The target is the active site of a 4-hydroxybenzoyl-CoA thioesterase family protein from Pseudomonadota.

Target sequence: MDANATVVTPIRVRGYHLDGYGHVNNARYLEFLEEGRWDYFDRHPDLAEVVRRERLGFVVVNLNLDYRRPAVAGDDLEVVTSIAEIGTRRMRIRQRIRHAVSGRAVADADLTFLLMDFSTQRAVTIEGEVRDRLAALVVAS

Starting minibinder sequence: MRLRRARAIVEEPNGGILDIEIVRNLDTGGVRTTIDFKGKPVSEAEFAFAMKKVLAKLPPELHD

In silico complex, binder last:
């Protein structure tokens, strides 16, 4: 198992993340999850290079998001990102947001992606070098 | 277990379609959001923006 198979992305909640009730806006949690997925790519440059070289991209086709607890300005959060499963055309990503100090759950997410060929705008089979690199990173639960 | 549900179908200008369901557990206060994407692919930025639009349009779940 790759030591970097799980990526932890720190996020500090700022005043501009908050809604009118003083809590993180629901859409902001989606942005925190996105930041975690960008950081995941940053932490796996070999995977990122294959995806770029082959003109591929990941596109989301399903998201399940459970909100557990609110967050407020000054909170330190962590977005924990891992690949849960790789099928023939679909890949499932698990993400969790937690308070950094206490570890208390803020949100849990399960996302499904397709691999898209940029030049054709069509979904492709996950195979070859990109599949090999993704498979090495799967964290079964 | 007491649940409230809201669902919306949102069509994006680029031809993407989001089928969004939000379920609130009235006993715990927890909220589950499920989104299925159809039609043209949407970027993550478009996804986040679409989610804001859906939340703004759905009525609060109220009981009488």
């Amino acid at each position: 198992m790759d030591a970097n198979a799980t990526v932890v992305t720190p996020i500090r909640v700022r005043g501009y993340h908050l809604d009118g009730y003083g809590h993180v806006n629901n859409a902001r949690y989606l942005e925190f999850l996105e930041e975690g997925r960008w950081d995941y790519f940053d932490r796996h440059p070999d995977l990122a290079e294959v995806v770029r070289r082959e003109r591929l991209g990941f596109v989301v086709v399903n998201l399940n998001l459970d909100y557990r607890r609110p967050a407020v300005a000054g909170d330190d959060l962590e977005v924990v990102t891992s690949i849960a499963e790789i099928g023939t055309r679909r890949m499932r990503i698990r993400q969790r947001i937690r308070h950094a100090v206490s570890g208390r759950a803020v949100a849990d997410a399960d996302l499904t992606f397709l691999l898209m060929d940029f030049s054709t705008q069509r979904a492709v089979t996950i195979e070859g070098e990109v599949r090999d690199r993704l498979a090495a990173l799967v964290v079964a639960s | 277990m007491r649940l409230r549900r809201a669902r919306a179908i949102v069509e994006e200008p680029n031809g993407g379609i989001l089928d969004i369901e939000i379920v609130r557990n009235l006993d715990t206060g927890g909220v589950r959001t499920t989104i299925d994407f159809k039609g043209k692919p949407v970027s993550e930025a478009e996804f986040a923006f679409a989610m804001k639009k859906v939340l703004a349009k759905l009525p609060p779940e109220l009981h009488d």

All structures and binding effects here are computed, not measured in a lab.

## Candidate 1: I35S

Binder I35, on the third strand, rests against target L63 and makes backbone hydrogen bonds to N62 and L63. With I35S installed, the design is predicted to be a poorer binder than the starting sequence, which stays as the template. No reliable bound structure emerges, but serine probably gives up both hydrophobic contact and isoleucine's preference for a strand.

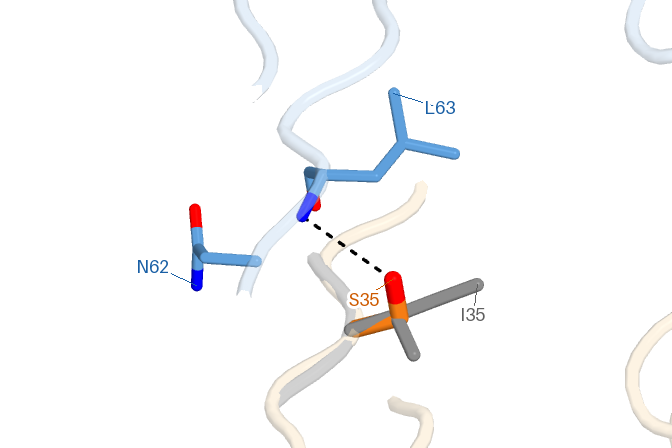
I35S beside target N62 and L63, with the old side chain gray, the new one orange and target residues blue. Throughout, dashed lines are the polar contacts of just the one model drawn; the text goes by what most predictions agree on, which may be fewer bonds.

## Candidate 2: K52Q

K52, on the binder's helix, only grazes target E31. The K52Q mutant is expected to bind about as well as the template, which is kept. Glutamine brushes target A27, and binder R32 stops leaning on target N64. Trading one marginal contact for another seems to matter little.

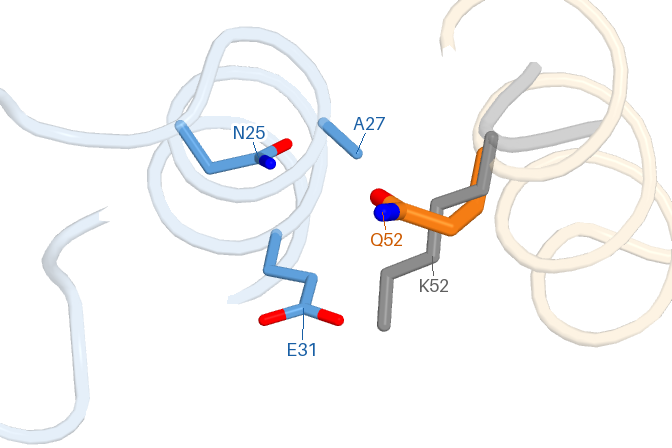
K52Q with target N25, A27 and E31.

## Candidate 3: T34L

Binder T34, in the third strand, hydrogen-bonds to target N64. For T34L, the prediction is that binding worsens sharply. The complex is too uncertain to read contacts from, but a leucine side chain cannot hydrogen-bond, so the target asparagine probably loses a useful partner.

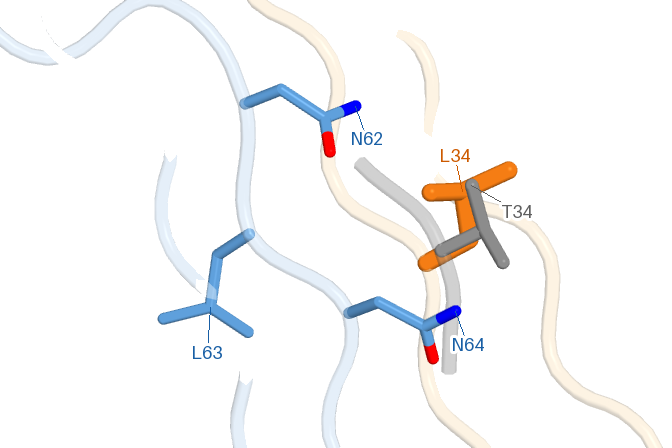
T34L with target N62, L63 and N64.

## Candidate 4: P41W

P41 sits in a binder loop against target V59 and M116. Taken on its own, P41W appears neutral for predicted binding, so proline stays. Tryptophan keeps both contacts and reaches target L114, while binder F37 loses touch with target V60. The gain and loss may cancel.

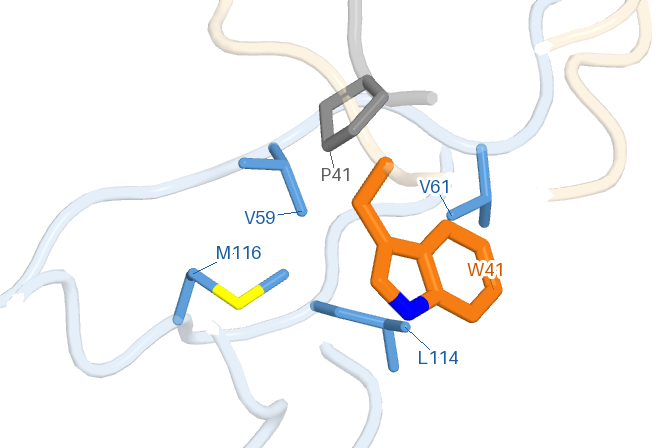
P41W with target V59, V61, L114 and M116.

## Candidate 5: E44M

On the binder's helix, E44 forms a salt bridge with target R37 but also lies near the negative charge of target E34. Predicted affinity for E44M comes back flat, leaving the template unchanged. Methionine lies against R37, and that packing, plus relief from repulsion, may make up for the lost salt bridge.

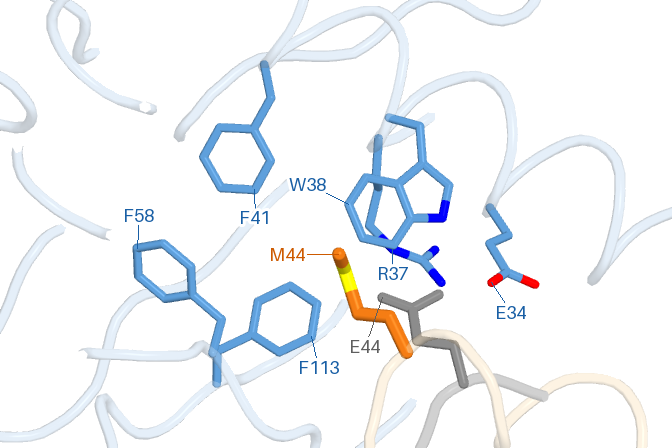
E44M among target residues including E34, R37 and F113.

## Candidate 6: L55Y

Binder L55, further along the helix, contacts target N26. With L55Y, the modelled interaction is essentially unaffected, and leucine stays. Tyrosine meets the same asparagine, while binder R32 loses its packing against target N64. The larger ring apparently finds nothing extra to hold.

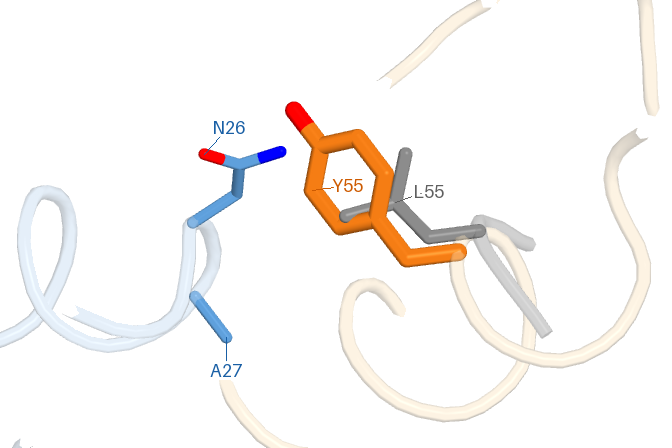
L55Y with target N26 and A27.

## Candidate 7: T33V

Binder T33 pairs with target L65, backbone to backbone. With T33V in place, the design is predicted to be an equivalent binder, and the change is not kept. The pairing survives, plausibly because valine has nearly threonine's shape. Binder F47, M51 and L55 gain contacts with target L111, L63 and L30 respectively, without evident benefit.

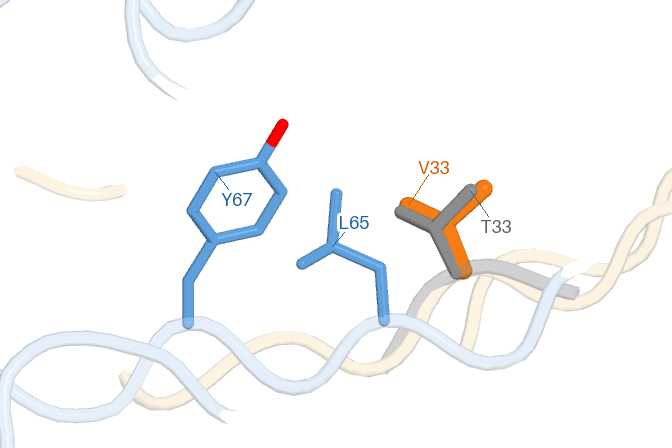
T33V with target L65 and Y67.

## Candidate 8: V31L

Binder V31, also in the third strand, pairs with the backbone of target Y67 and nestles against that residue. The V31L mutant is expected to bind more tightly, and it becomes the template. Leucine makes the same kinds of contact, so these alone don't explain the gain. Its longer reach may fit the tyrosine ring better.

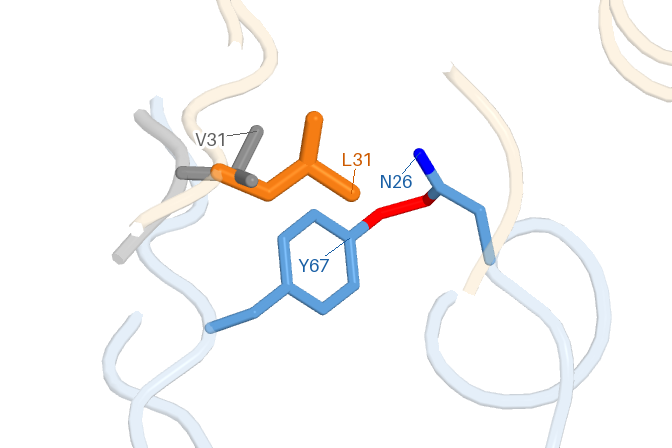
V31L with target N26 and Y67.

## Candidate 9: T33I

In the new template, binder T33 hydrogen-bonds to target N26 and Y67 as well as pairing with L65. For T33I, computed binding worsens. Isoleucine keeps the pairing and packs against L65, but has no hydroxyl for the other bonds. That loss seems to outweigh a new backbone bond from binder V42 to target V60 and a contact between binder E44 and target F113.

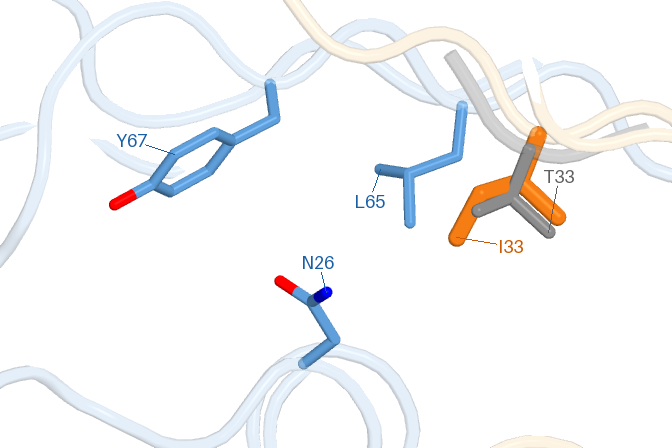
T33I with target N26, L65 and Y67.

## Candidate 10: F37N

Binder F37, on the third strand, covers target V60, V61 and N62 and pairs with the V61 backbone. By itself, F37N is predicted to strongly disfavor binding. The binder can no longer be placed with confidence. A small polar amide is probably a poor substitute for a ring on this largely hydrophobic patch.

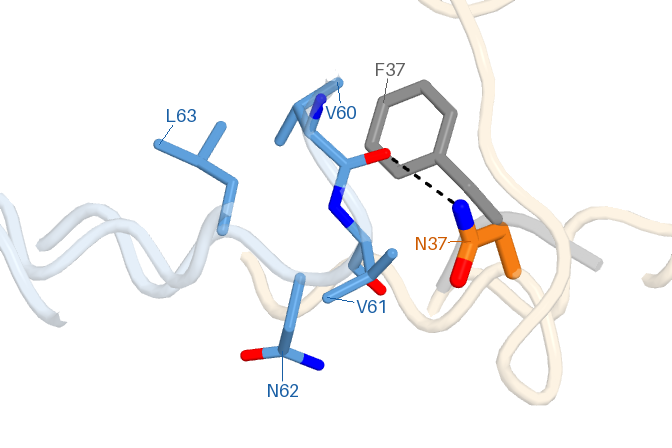
F37N with target V60, V61, N62 and L63.

## Candidate 11: D36L

Next door, binder D36 hydrogen-bonds to target N62. Predicted affinity for D36L is far down, and there is no trustworthy complex to inspect. As with T34L, the likely problem is a greasy side chain facing a target asparagine that previously had a polar partner.

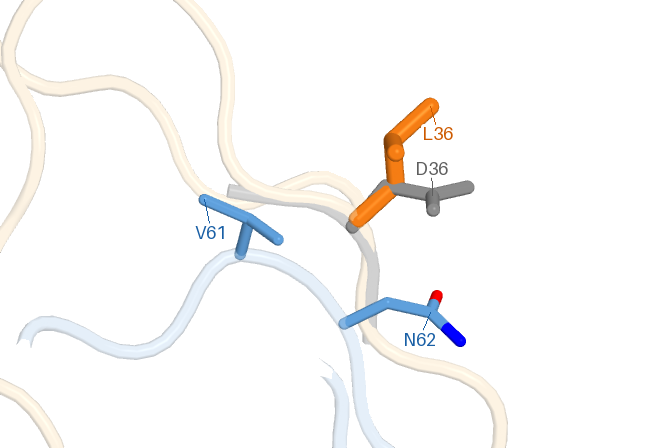
D36L with target V61 and N62.

## Candidate 12: E44K

Binder E44 now touches the like-charged target E34 while keeping its salt bridge to R37. With E44K, the modelled interaction is disfavored. Lysine still touches E34, but the bridge is gone. Binder I35 also loses its bond to target N62, and binder F47 comes off target V60 and L63. Since methionine is tolerated here, the trouble may be a positive charge near target R37 more than the missing bridge.

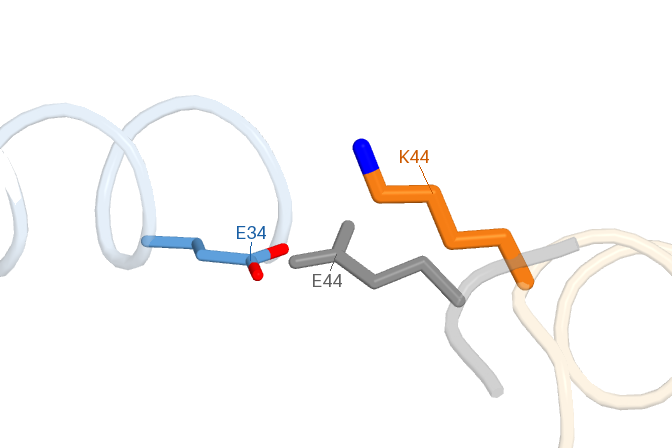
E44K near target E34, with the old binder overlaid on the new pose.

## Candidate 13: D64Q

The binder's C-terminal residue, D64, only skims target D19, H23, N25, N26 and Y67. With D64Q installed, the design is predicted to be a far better binder, making V31L/D64Q the template.

Q64 makes backbone hydrogen bonds to target H23 and N26, lies against Y67 and P70, and hydrogen-bonds to the backbone of R69. Binder M51 and K52 also reach target A27, although K52 comes near the like-charged target R28. The longer, neutral side chain can donate hydrogen bonds, which probably helps anchor a loosely held tail.

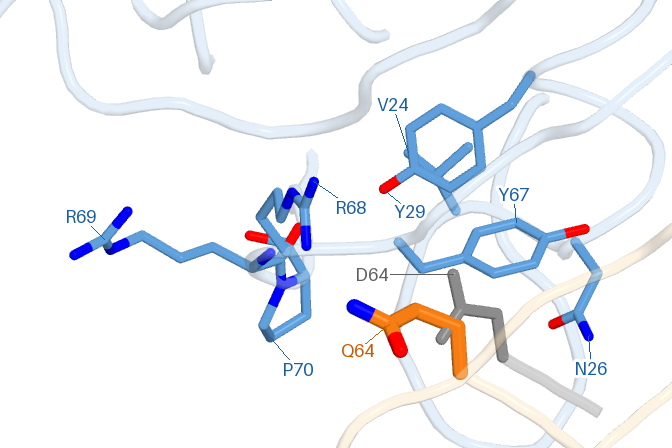
D64Q among target residues including N26, Y67, R69 and P70.

## Candidate 14: F37W

Binder F37 still spans target V60, V61 and N62. The F37W mutant is expected to bind less tightly than the template. Tryptophan keeps only the packing and backbone bond with V61, and the binder shifts. Among other rearrangements, binder T33 trades target Y67 for N26, and binder H63 gains a backbone bond to that asparagine. The bigger ring seems not to fit the space phenylalanine fills.

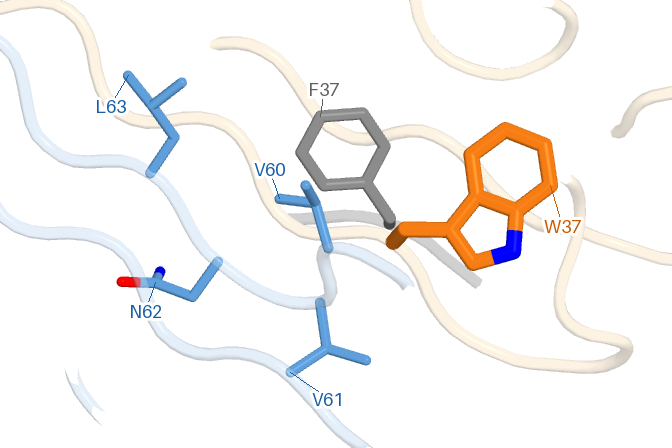
F37W with target V60, V61, N62 and L63.

## Candidate 15: L31R

Binder L31 holds target Y67 through packing and backbone pairing. For L31R, computed binding worsens greatly. Arginine retains both and adds a hydrogen bond to target N26, but binder T33 loses its bond and packing with Y67. Disturbing that neighbor, perhaps along with partly burying a charge, may cost more than the new bond returns.

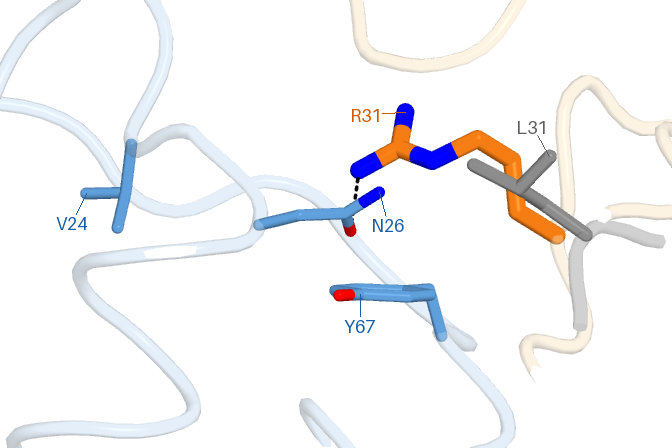
L31R with target V24, N26 and Y67.

## Candidate 16: F47A

F47 projects from the binder's helix onto target L30, V60 and L63. Taken on its own, F47A is predicted to strongly favor binding, and it joins the template.

Alanine hardly reaches L30, but binder E44 now contacts that leucine, and the backbones of binder E44 and A45 hydrogen-bond to target E34. The ring may have been propping the helix away from the target, so a well-packed residue can still be worth shrinking.

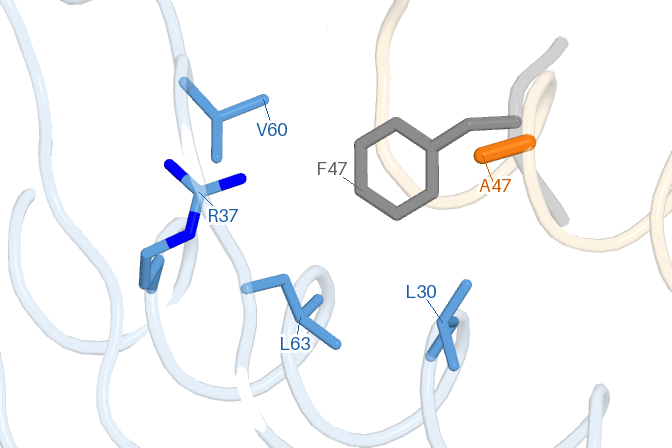
F47A with target L30, R37, V60 and L63.

## Candidate 17: T33M

In this template, binder T33 pairs with target L65 and both touches and hydrogen-bonds to Y67. Predicted affinity for T33M drops steeply. Methionine keeps the pairing and lies against target L30 and L65, but gives up Y67. The binder's tail gains contacts, while its E44 loses target L30 and the backbone bond to E34, and its A48 loses target A27. Losing the hydroxyl and crowding the helix probably both contribute.

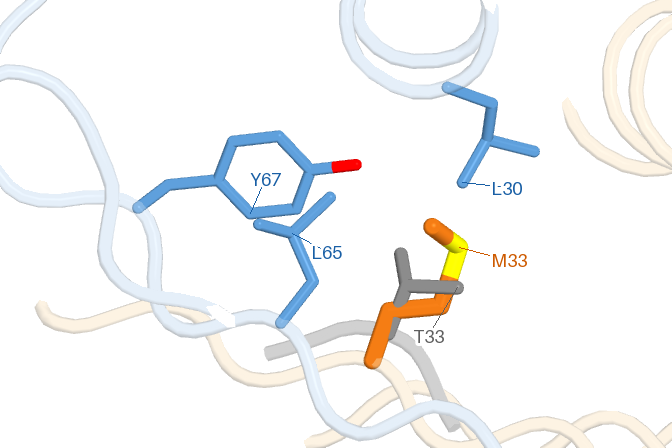
T33M with target L30, L65 and Y67.

## The best design and what the target wants

The best design is candidate 16, V31L/F47A/D64Q, which has a confidently modelled interface and is predicted to bind far better than the start.

Final sequence: MRLRRARAIVEEPNGGILDIEIVRNLDTGGLRTTIDFKGKPVSEAEAAFAMKKVLAKLPPELHQ

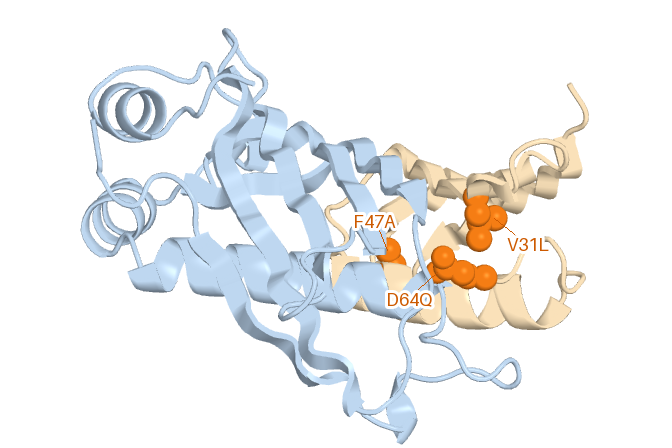
The final complex, with the target pale blue, the binder pale orange and the V31L/F47A/D64Q side chains as orange spheres.

The predictions favor a binder strand, residues 31 to 37, paired with the target backbone from V61 to Y67. Among the residues tried, they prefer leucine at binder position 31, isoleucine at 35 and phenylalanine at 37, where both a small polar residue and a larger ring do worse. Binder T34 and D36 supply polar partners for target N64 and N62, and leucine is costly at either. Binder position 33 is best kept small: threonine can bond to target Y67, valine is tolerated in the starting design, and larger hydrophobic side chains lose ground in later templates.

Beyond the strand, the predictions favor alanine at binder position 47, which seems to let the helix settle against target L30 and E34, and glutamine at 64 to fasten the tail. Binder positions 41, 52 and 55 each tolerate the one change tried. A positive charge at binder position 31 or 44 looks best avoided.